# Side-chain chemistry at a minibinder interface with 6,7-dimethyl-8-ribityllumazine synthase

A surface that mixes aromatic rings, charged side chains and exposed backbone poses a chemical problem: a binder has to cover the nonpolar parts without stranding polar groups away from water. Here an 85-residue helical minibinder faces such a surface on 6,7-dimethyl-8-ribityllumazine synthase, an enzyme of riboflavin biosynthesis. All structures are computed, and every verdict rests on the predicted interface rather than on measured affinity.

Target sequence: MTDTPHIMVVDARVHEDIADELARGAVAELDRAGATHIRYGVPGCLELPAAIMYAIRSMDFFTARKRFDGYVALGCVIRGETTRYETICAESARGLQDLALRYSLAVGNGILTVENREQAWARANVGSVNMGGRAARACLDMIDLKRKFRLYPR

Starting binder: SMSEKDIREMFALLRKLQGMSLEERIAFFRKNPGERRLFLKFVRAVEEADDEESQRLFPATAHMLDVFKDPKVFKQLVAEAEKME

Each step introduces mutations into the reference, the best binder up to that point. The first reference is the starting design, which the prediction cannot place on the target with confidence.

## Helix 4 along the target's strand, helix and loop

Step 1, D51E/T61I, is predicted to boost binding. The binder now adopts a defined position, with E51 resting against target I38 and I61 grazing target S58 and R65. Glutamate reaches farther than aspartate, and isoleucine replaces a hydroxyl-bearing side chain with a wholly nonpolar one. Either could help, but their effects are not separated. Both mutations enter the reference.

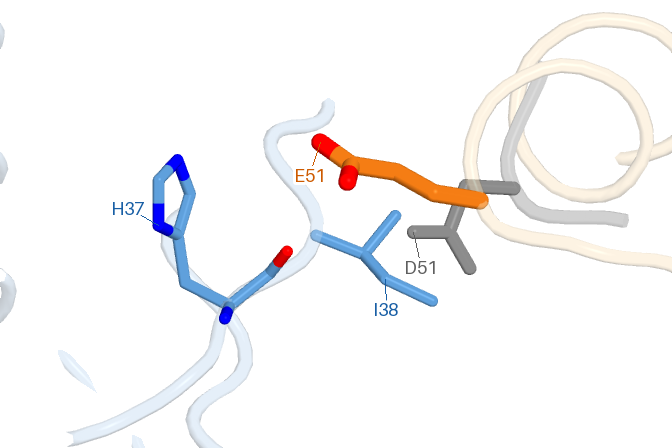
D51E near target H37 and I38, with the old side chain in gray, the new one in orange and target residues in blue. Each close-up shows one of several predicted models, with close polar atoms joined by dashes; the discussion ignores those that don't recur across predictions.

In step 2, S54D/M64D, the modelled interface deteriorates sharply. In the reference, binder S54 forms a hydrogen bond with target R65, and binder M64 lies against target F61 and F62. The variant has no reliable placement. Aspartate might seem a natural partner for arginine, but the step also puts a carboxylate where two phenyl rings would offer it little compensation for lost water. Both mutations are discarded.

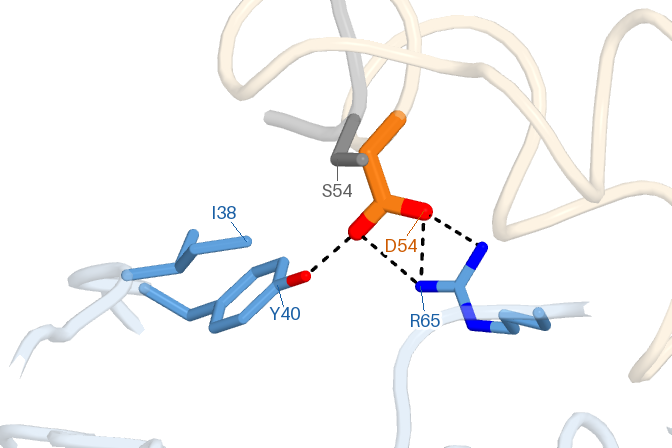
S54D with target I38, Y40 and R65.

A62V, in step 3, yields a much better predicted binder. Alanine and valine both contact target Y54, and the only other change is that binder E47 loses contact with target F62. The gain therefore probably comes from a closer fit to an existing partner, with valine's two extra methyl groups filling space beside the ring. V62 is carried forward.

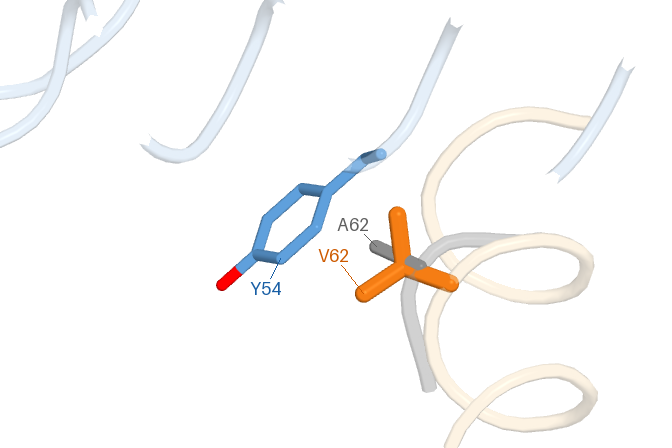
A62V beside target Y54.

## Helix 5 and the target backbone

Step 4, K75H, leaves predicted binding essentially unchanged. Binder K75 donates a hydrogen bond to the backbone of target D60, whereas histidine bonds to the backbones of both target D60 and F61. Binder E47 also returns to target F62. These added contacts bring no evident benefit, and the reference retains lysine.

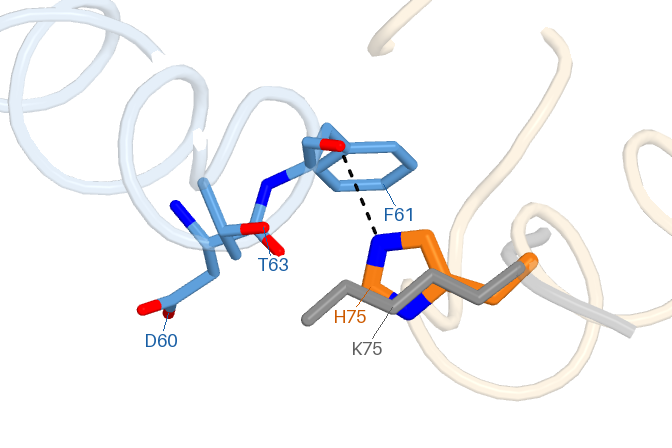
K75H with target D60, F61 and T63.

## Helix 4 and its flanking segments

With E51R/F58Y/F68Q in step 5, the design becomes a far poorer predicted binder and can no longer be placed confidently. Previously, binder E51 meets target I38, and binder F58 lies against target Y40 and Y54. Binder F68, in the loop after helix 4, contacts target F61 and makes a backbone hydrogen bond to target R57. A charge reversal, an added hydroxyl and a lost ring could each be disruptive, so none can be singled out. The reference stands.

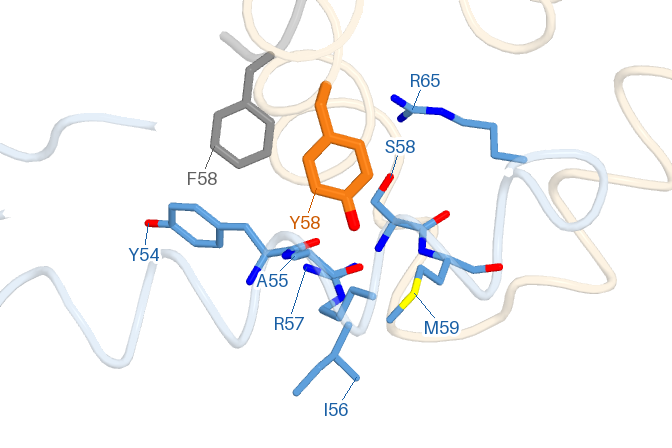
F58Y, laid onto the earlier design's pose, with target Y54, R57, S58 and R65 among the surrounding residues.

Step 6, V46A/L65M/D70F, is predicted to diminish binding. On helix 3, A46 keeps valine's contact with target F62 but loses both the packing and the backbone hydrogen bond to target R65. M65 preserves leucine's contacts with target Y54, R57 and F61 and adds target S58, while F70, like the aspartate before it, only brushes target F61. Elsewhere, binder E47 and I61 gain contacts with the target loop, but binder F68 lets go of target R57 and F61. The losses plausibly outweigh the gains, and the variant is dropped.

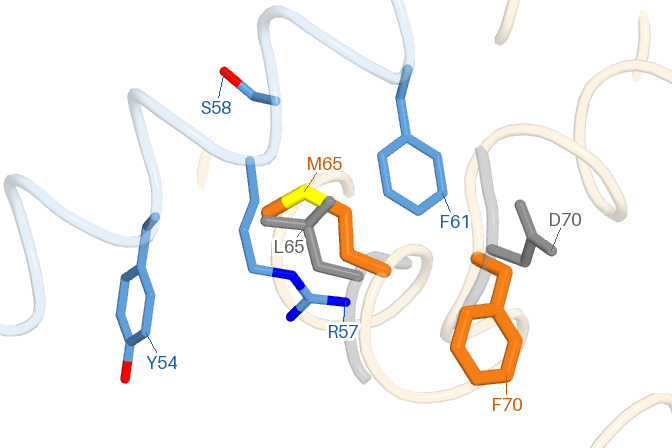
L65M and D70F with target Y54, R57, S58 and F61.

In step 7, F11N/E51D gives a poorer predicted binder. D51 still touches target I38, as glutamate does, and binder Q55 gains a contact there. Binder position 11, on helix 1, has no persistent target contact with either side chain. The contacts do not explain the decline, although losing a phenylalanine could affect the binder's own fold. Neither mutation is retained.

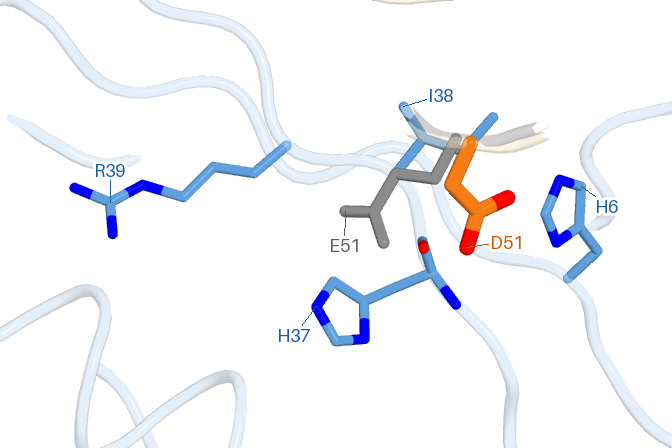
E51D with target H6, H37, I38 and R39.

## Helices 4 and 5 around the target loop

The mutations of step 8 are A60V/V73S/K75H, and the modelled interface improves. H75 again extends lysine's backbone hydrogen bonding from target D60 to target F61 as well. Binder positions 60 and 73 make no steady target contact before or after, yet binder F42 and I61 now both settle against target F62. Since K75H alone is neutral in step 4, one or both of the other mutations probably contribute, perhaps by adjusting how the helices sit together. All three join the reference.

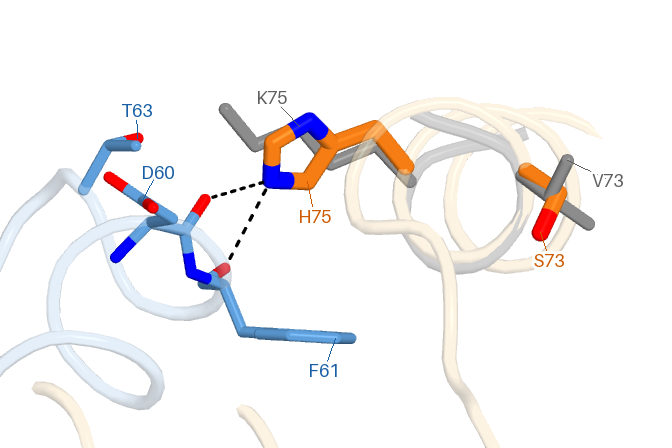
K75H and V73S with target D60, F61 and T63.

Step 9, I61E, is predicted to diminish binding severely. Binder I61 lies against target F62, whereas the glutamate variant has no dependable position on the target. This single mutation suggests that a charge is costly beside the phenyl ring, even with target R65 nearby. Isoleucine stays.

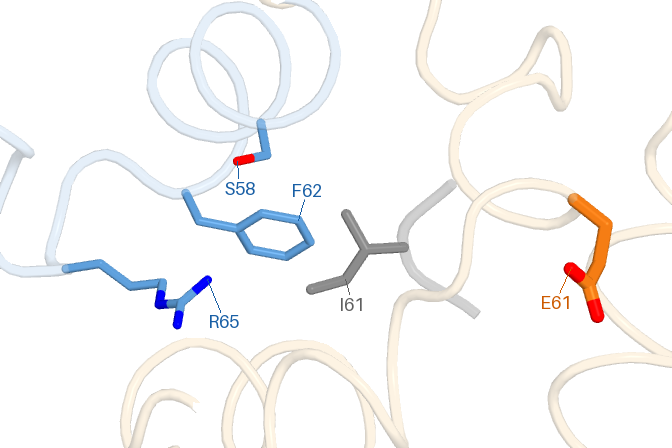
I61E, laid onto the earlier design's pose, with target S58, F62 and R65.

V46Y/S54D/L65R, in step 10, produces a far poorer predicted binder. In the reference, binder V46 contacts target F62 and R65, binder S54 hydrogen-bonds to target R65, and binder L65 sits among target Y54, R57 and F61. No trustworthy complex emerges for the variant. Tyrosine may crowd the space that valine occupies, and arginine at binder position 65 would bring a positive charge close to target R57. As in step 2, the effect of S54D cannot be separated. The reference is unchanged.

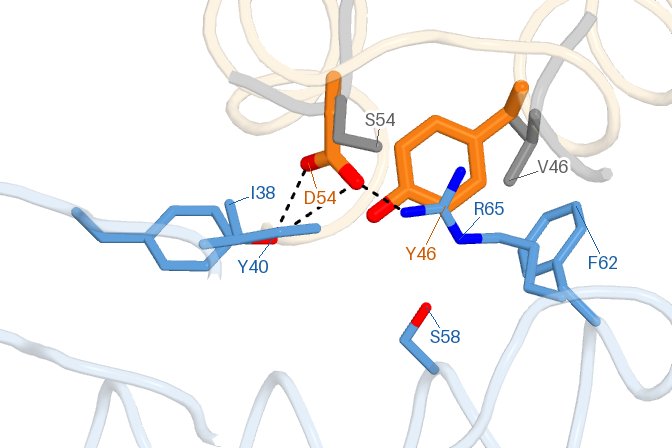
V46Y and S54D with target I38, Y40, S58, F62 and R65.

In step 11, E47Y/M64T/L65Q, the modelled interface deteriorates greatly and the binding geometry becomes uncertain. Binder E47 originally rests against target F62 and A64, while binder M64 and L65 together cover target Y54, R57, F61 and F62. Threonine and glutamine make this patch of the binder more polar, a plausible mismatch to the rings, although the bulky tyrosine may also contribute. The mutations are set aside.

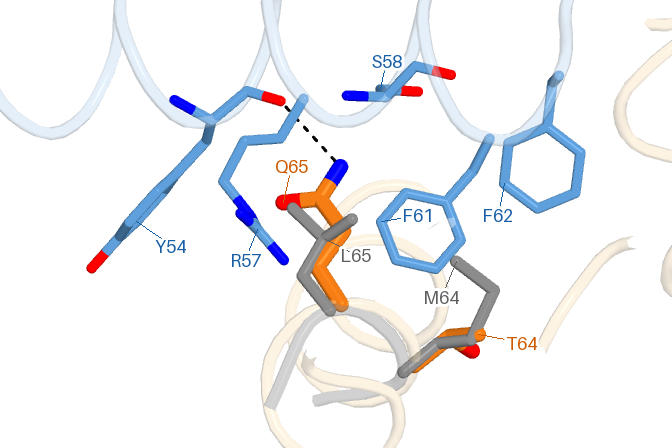
L65Q and M64T with target Y54, R57, S58, F61 and F62.

## Helix 4 at the target tyrosines

Step 12, F58I, is predicted to diminish binding substantially. Binder F58 spans target Y40 and Y54, but isoleucine reaches only target Y40. Binder V46 also loses its packing against target R65, and binder E51 its hydrogen bond to the backbone of target R39. New hydrogen bonds from binder E47 and A49 to the target loop do not compensate. Hydrophobicity alone appears insufficient here, and phenylalanine is kept.

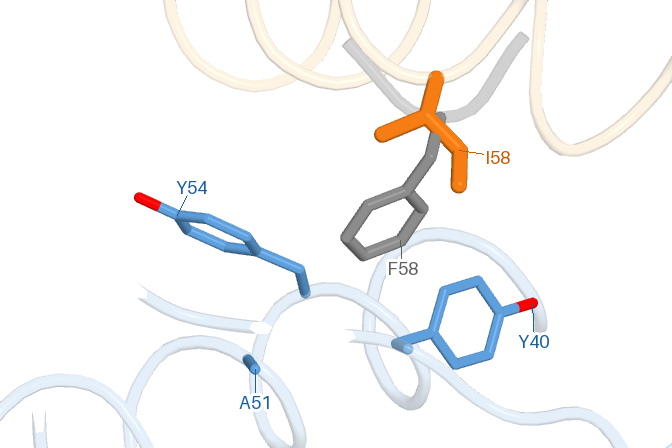
F58I with target Y40, A51 and Y54.

For F58W, in step 13, predicted binding holds about level. Tryptophan preserves contact with both target tyrosines and adds target M8 and A55. The bond from binder E51 to target R39 disappears here too, so its loss is unlikely to explain step 12 by itself. Together, the two steps suggest that this position needs a ring broad enough to bridge the tyrosines, with no net reward for more bulk. The reference keeps F58.

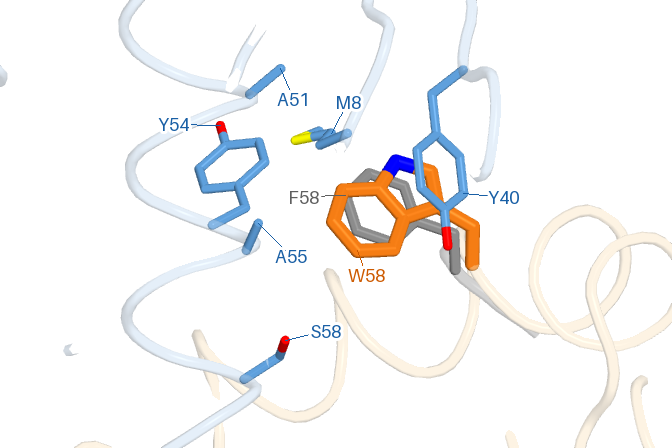
F58W with target M8, Y40, A51, Y54, A55 and S58.

## Contacts around target F61, F62 and R65

Step 14 introduces M64W/L65W/P71E, and the result is a much poorer predicted binder. M64 and L65 of the reference flank target F61, and binder P71, on helix 5, rests against target D60 and F61. The variant cannot be positioned with any certainty. Two adjacent tryptophans may overfill the space, while glutamate removes proline's backbone constraint and brings a negative charge near target D60. None is carried forward.

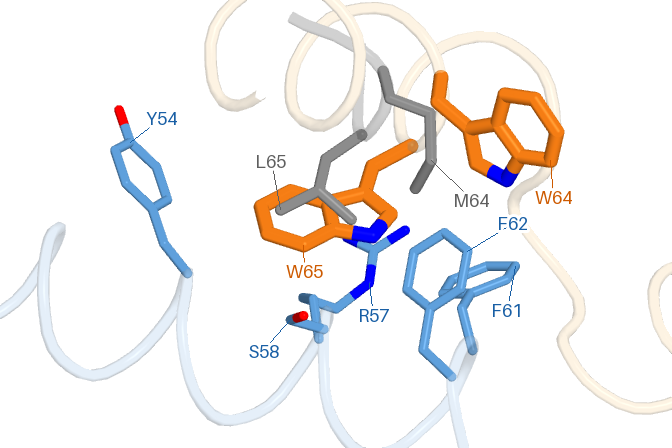
L65W and M64W with target Y54, R57, S58, F61 and F62.

With S54F/H75K in step 15, the modelled interface deteriorates markedly. F54 leans against target R65 but cannot make serine's side-chain hydrogen bond, and K75 bonds only to the backbone of target D60. Binder F42, V46 and E51 lose contacts with target F62, R65 and R39, respectively, while binder A49 gains a backbone bond to target R65. The neutral exchange in step 4 makes S54F the likelier cause, though that comparison uses an earlier reference. Both mutations are rejected.

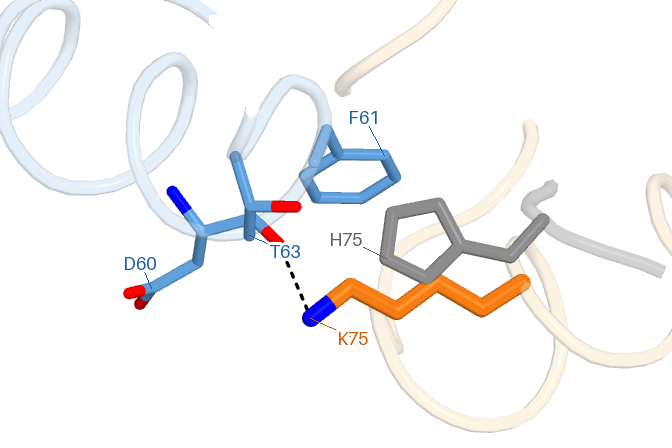
H75K with target D60, F61 and T63.

M64W/K69L, in step 16, is predicted to diminish binding strongly. Methionine touches both target F61 and F62, whereas tryptophan retains only target F62. Binder position 69 skims target R57 and F61 with either side chain. Binder F42 also leaves target F62, and binder V46 and F68 lose their backbone bonds to target R65 and R57. The rigid indole may displace its neighbours, although K69L could share responsibility. The reference stays as it is.

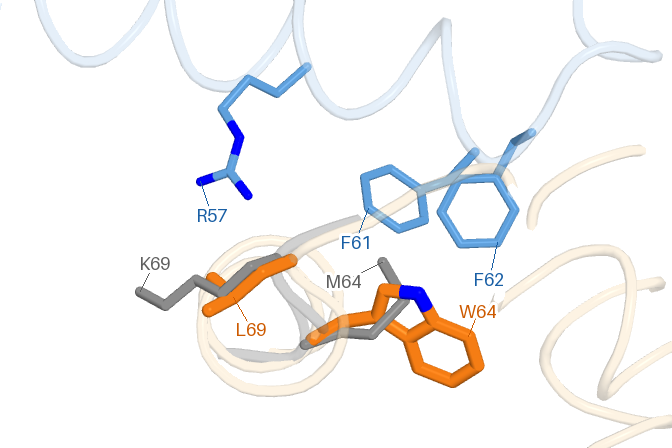
M64W and K69L with target R57, F61 and F62.

Step 17, V46A/M64H, gives a far poorer predicted binder. A46 keeps its contact with target F62 and its backbone bond to target R65, but, as in step 6, no longer packs against that arginine. H64 still meets both target phenylalanines, though its polar ring probably suits them less well than methionine does. Binder E51 and Q55 also lose contacts with target R39 and Y40. Neither mutation is adopted.

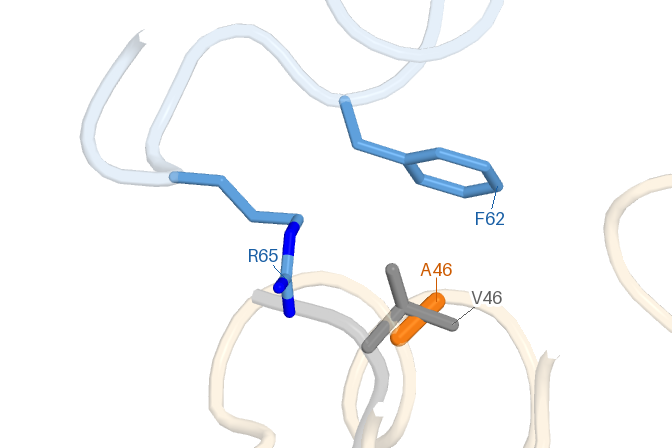
V46A with target F62 and R65.

In step 18, F74G, the modelled interface deteriorates drastically. Binder F74 lies against target F61 and F62, while glycine retains only a faint contact with target F61. Binder V43 and L65 gain contacts, but binder F42 loses target F62, and binder V46 and E51 lose hydrogen bonds. Removing the ring probably leaves a gap, and glycine may also loosen helix 5. F74 remains.

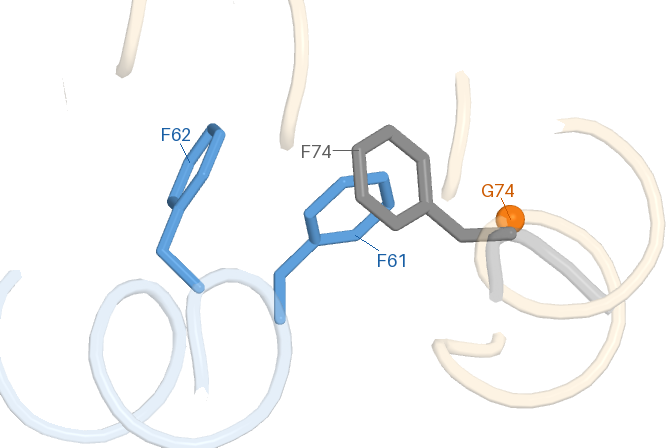
F74G with target F61 and F62.

## The resulting interface

The best design overall is the reference from step 8, carrying D51E/A60V/T61I/A62V/V73S/K75H. It is a far better predicted binder than the starting design, and its interface is modelled with confidence.

Final binder: SMSEKDIREMFALLRKLQGMSLEERIAFFRKNPGERRLFLKFVRAVEEADEEESQRLFPVIVHMLDVFKDPKSFHQLVAEAEKME

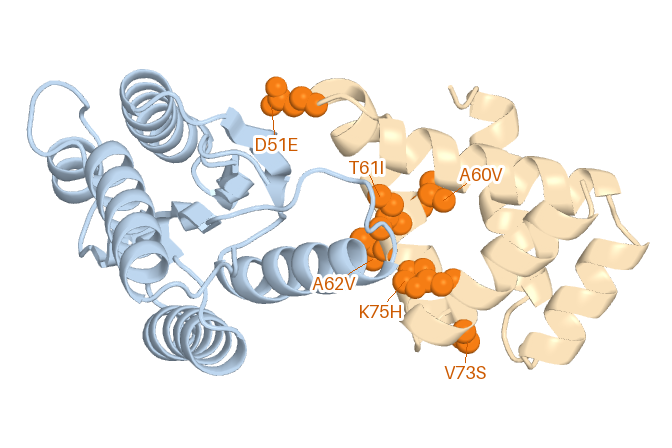
The whole final complex, with the target in pale blue, the binder in pale orange and side chains that differ from the start as orange spheres.

The predictions favor close, nonpolar coverage of two aromatic patches. At target Y40 and Y54, they favor phenylalanine or tryptophan at binder position 58 to span both rings, and valine over alanine at binder position 62. Around target F61 and F62, they favor the cluster of binder F42, V46, I61, M64, L65, F68, P71 and F74. Single mutations support an uncharged, nonpolar side chain at 61 and a substantial one at 74. The preferences for valine at 46, methionine at 64 and leucine at 65 rest only on combined mutations.

Hydrogen bonds border these patches. Binder E51 and Q55 reach the backbone of target R39, the small polar S54 of the binder meets target R65, and the backbones of binder V46, L65 and F68 engage target R65 and R57. Binder H75 bonds to the target backbone at D60 and F61, although lysine does about as well when tested alone.

The predictions disfavor charge at binder position 61 and loss of the ring at 58 or 74. More tentatively, they disfavor polar or oversized side chains at 64 and 65, and aspartate or phenylalanine at 54. Extra contacts alone do not ensure better predicted binding, and the designs that fare best keep both aromatic patches covered with well-fitting nonpolar side chains.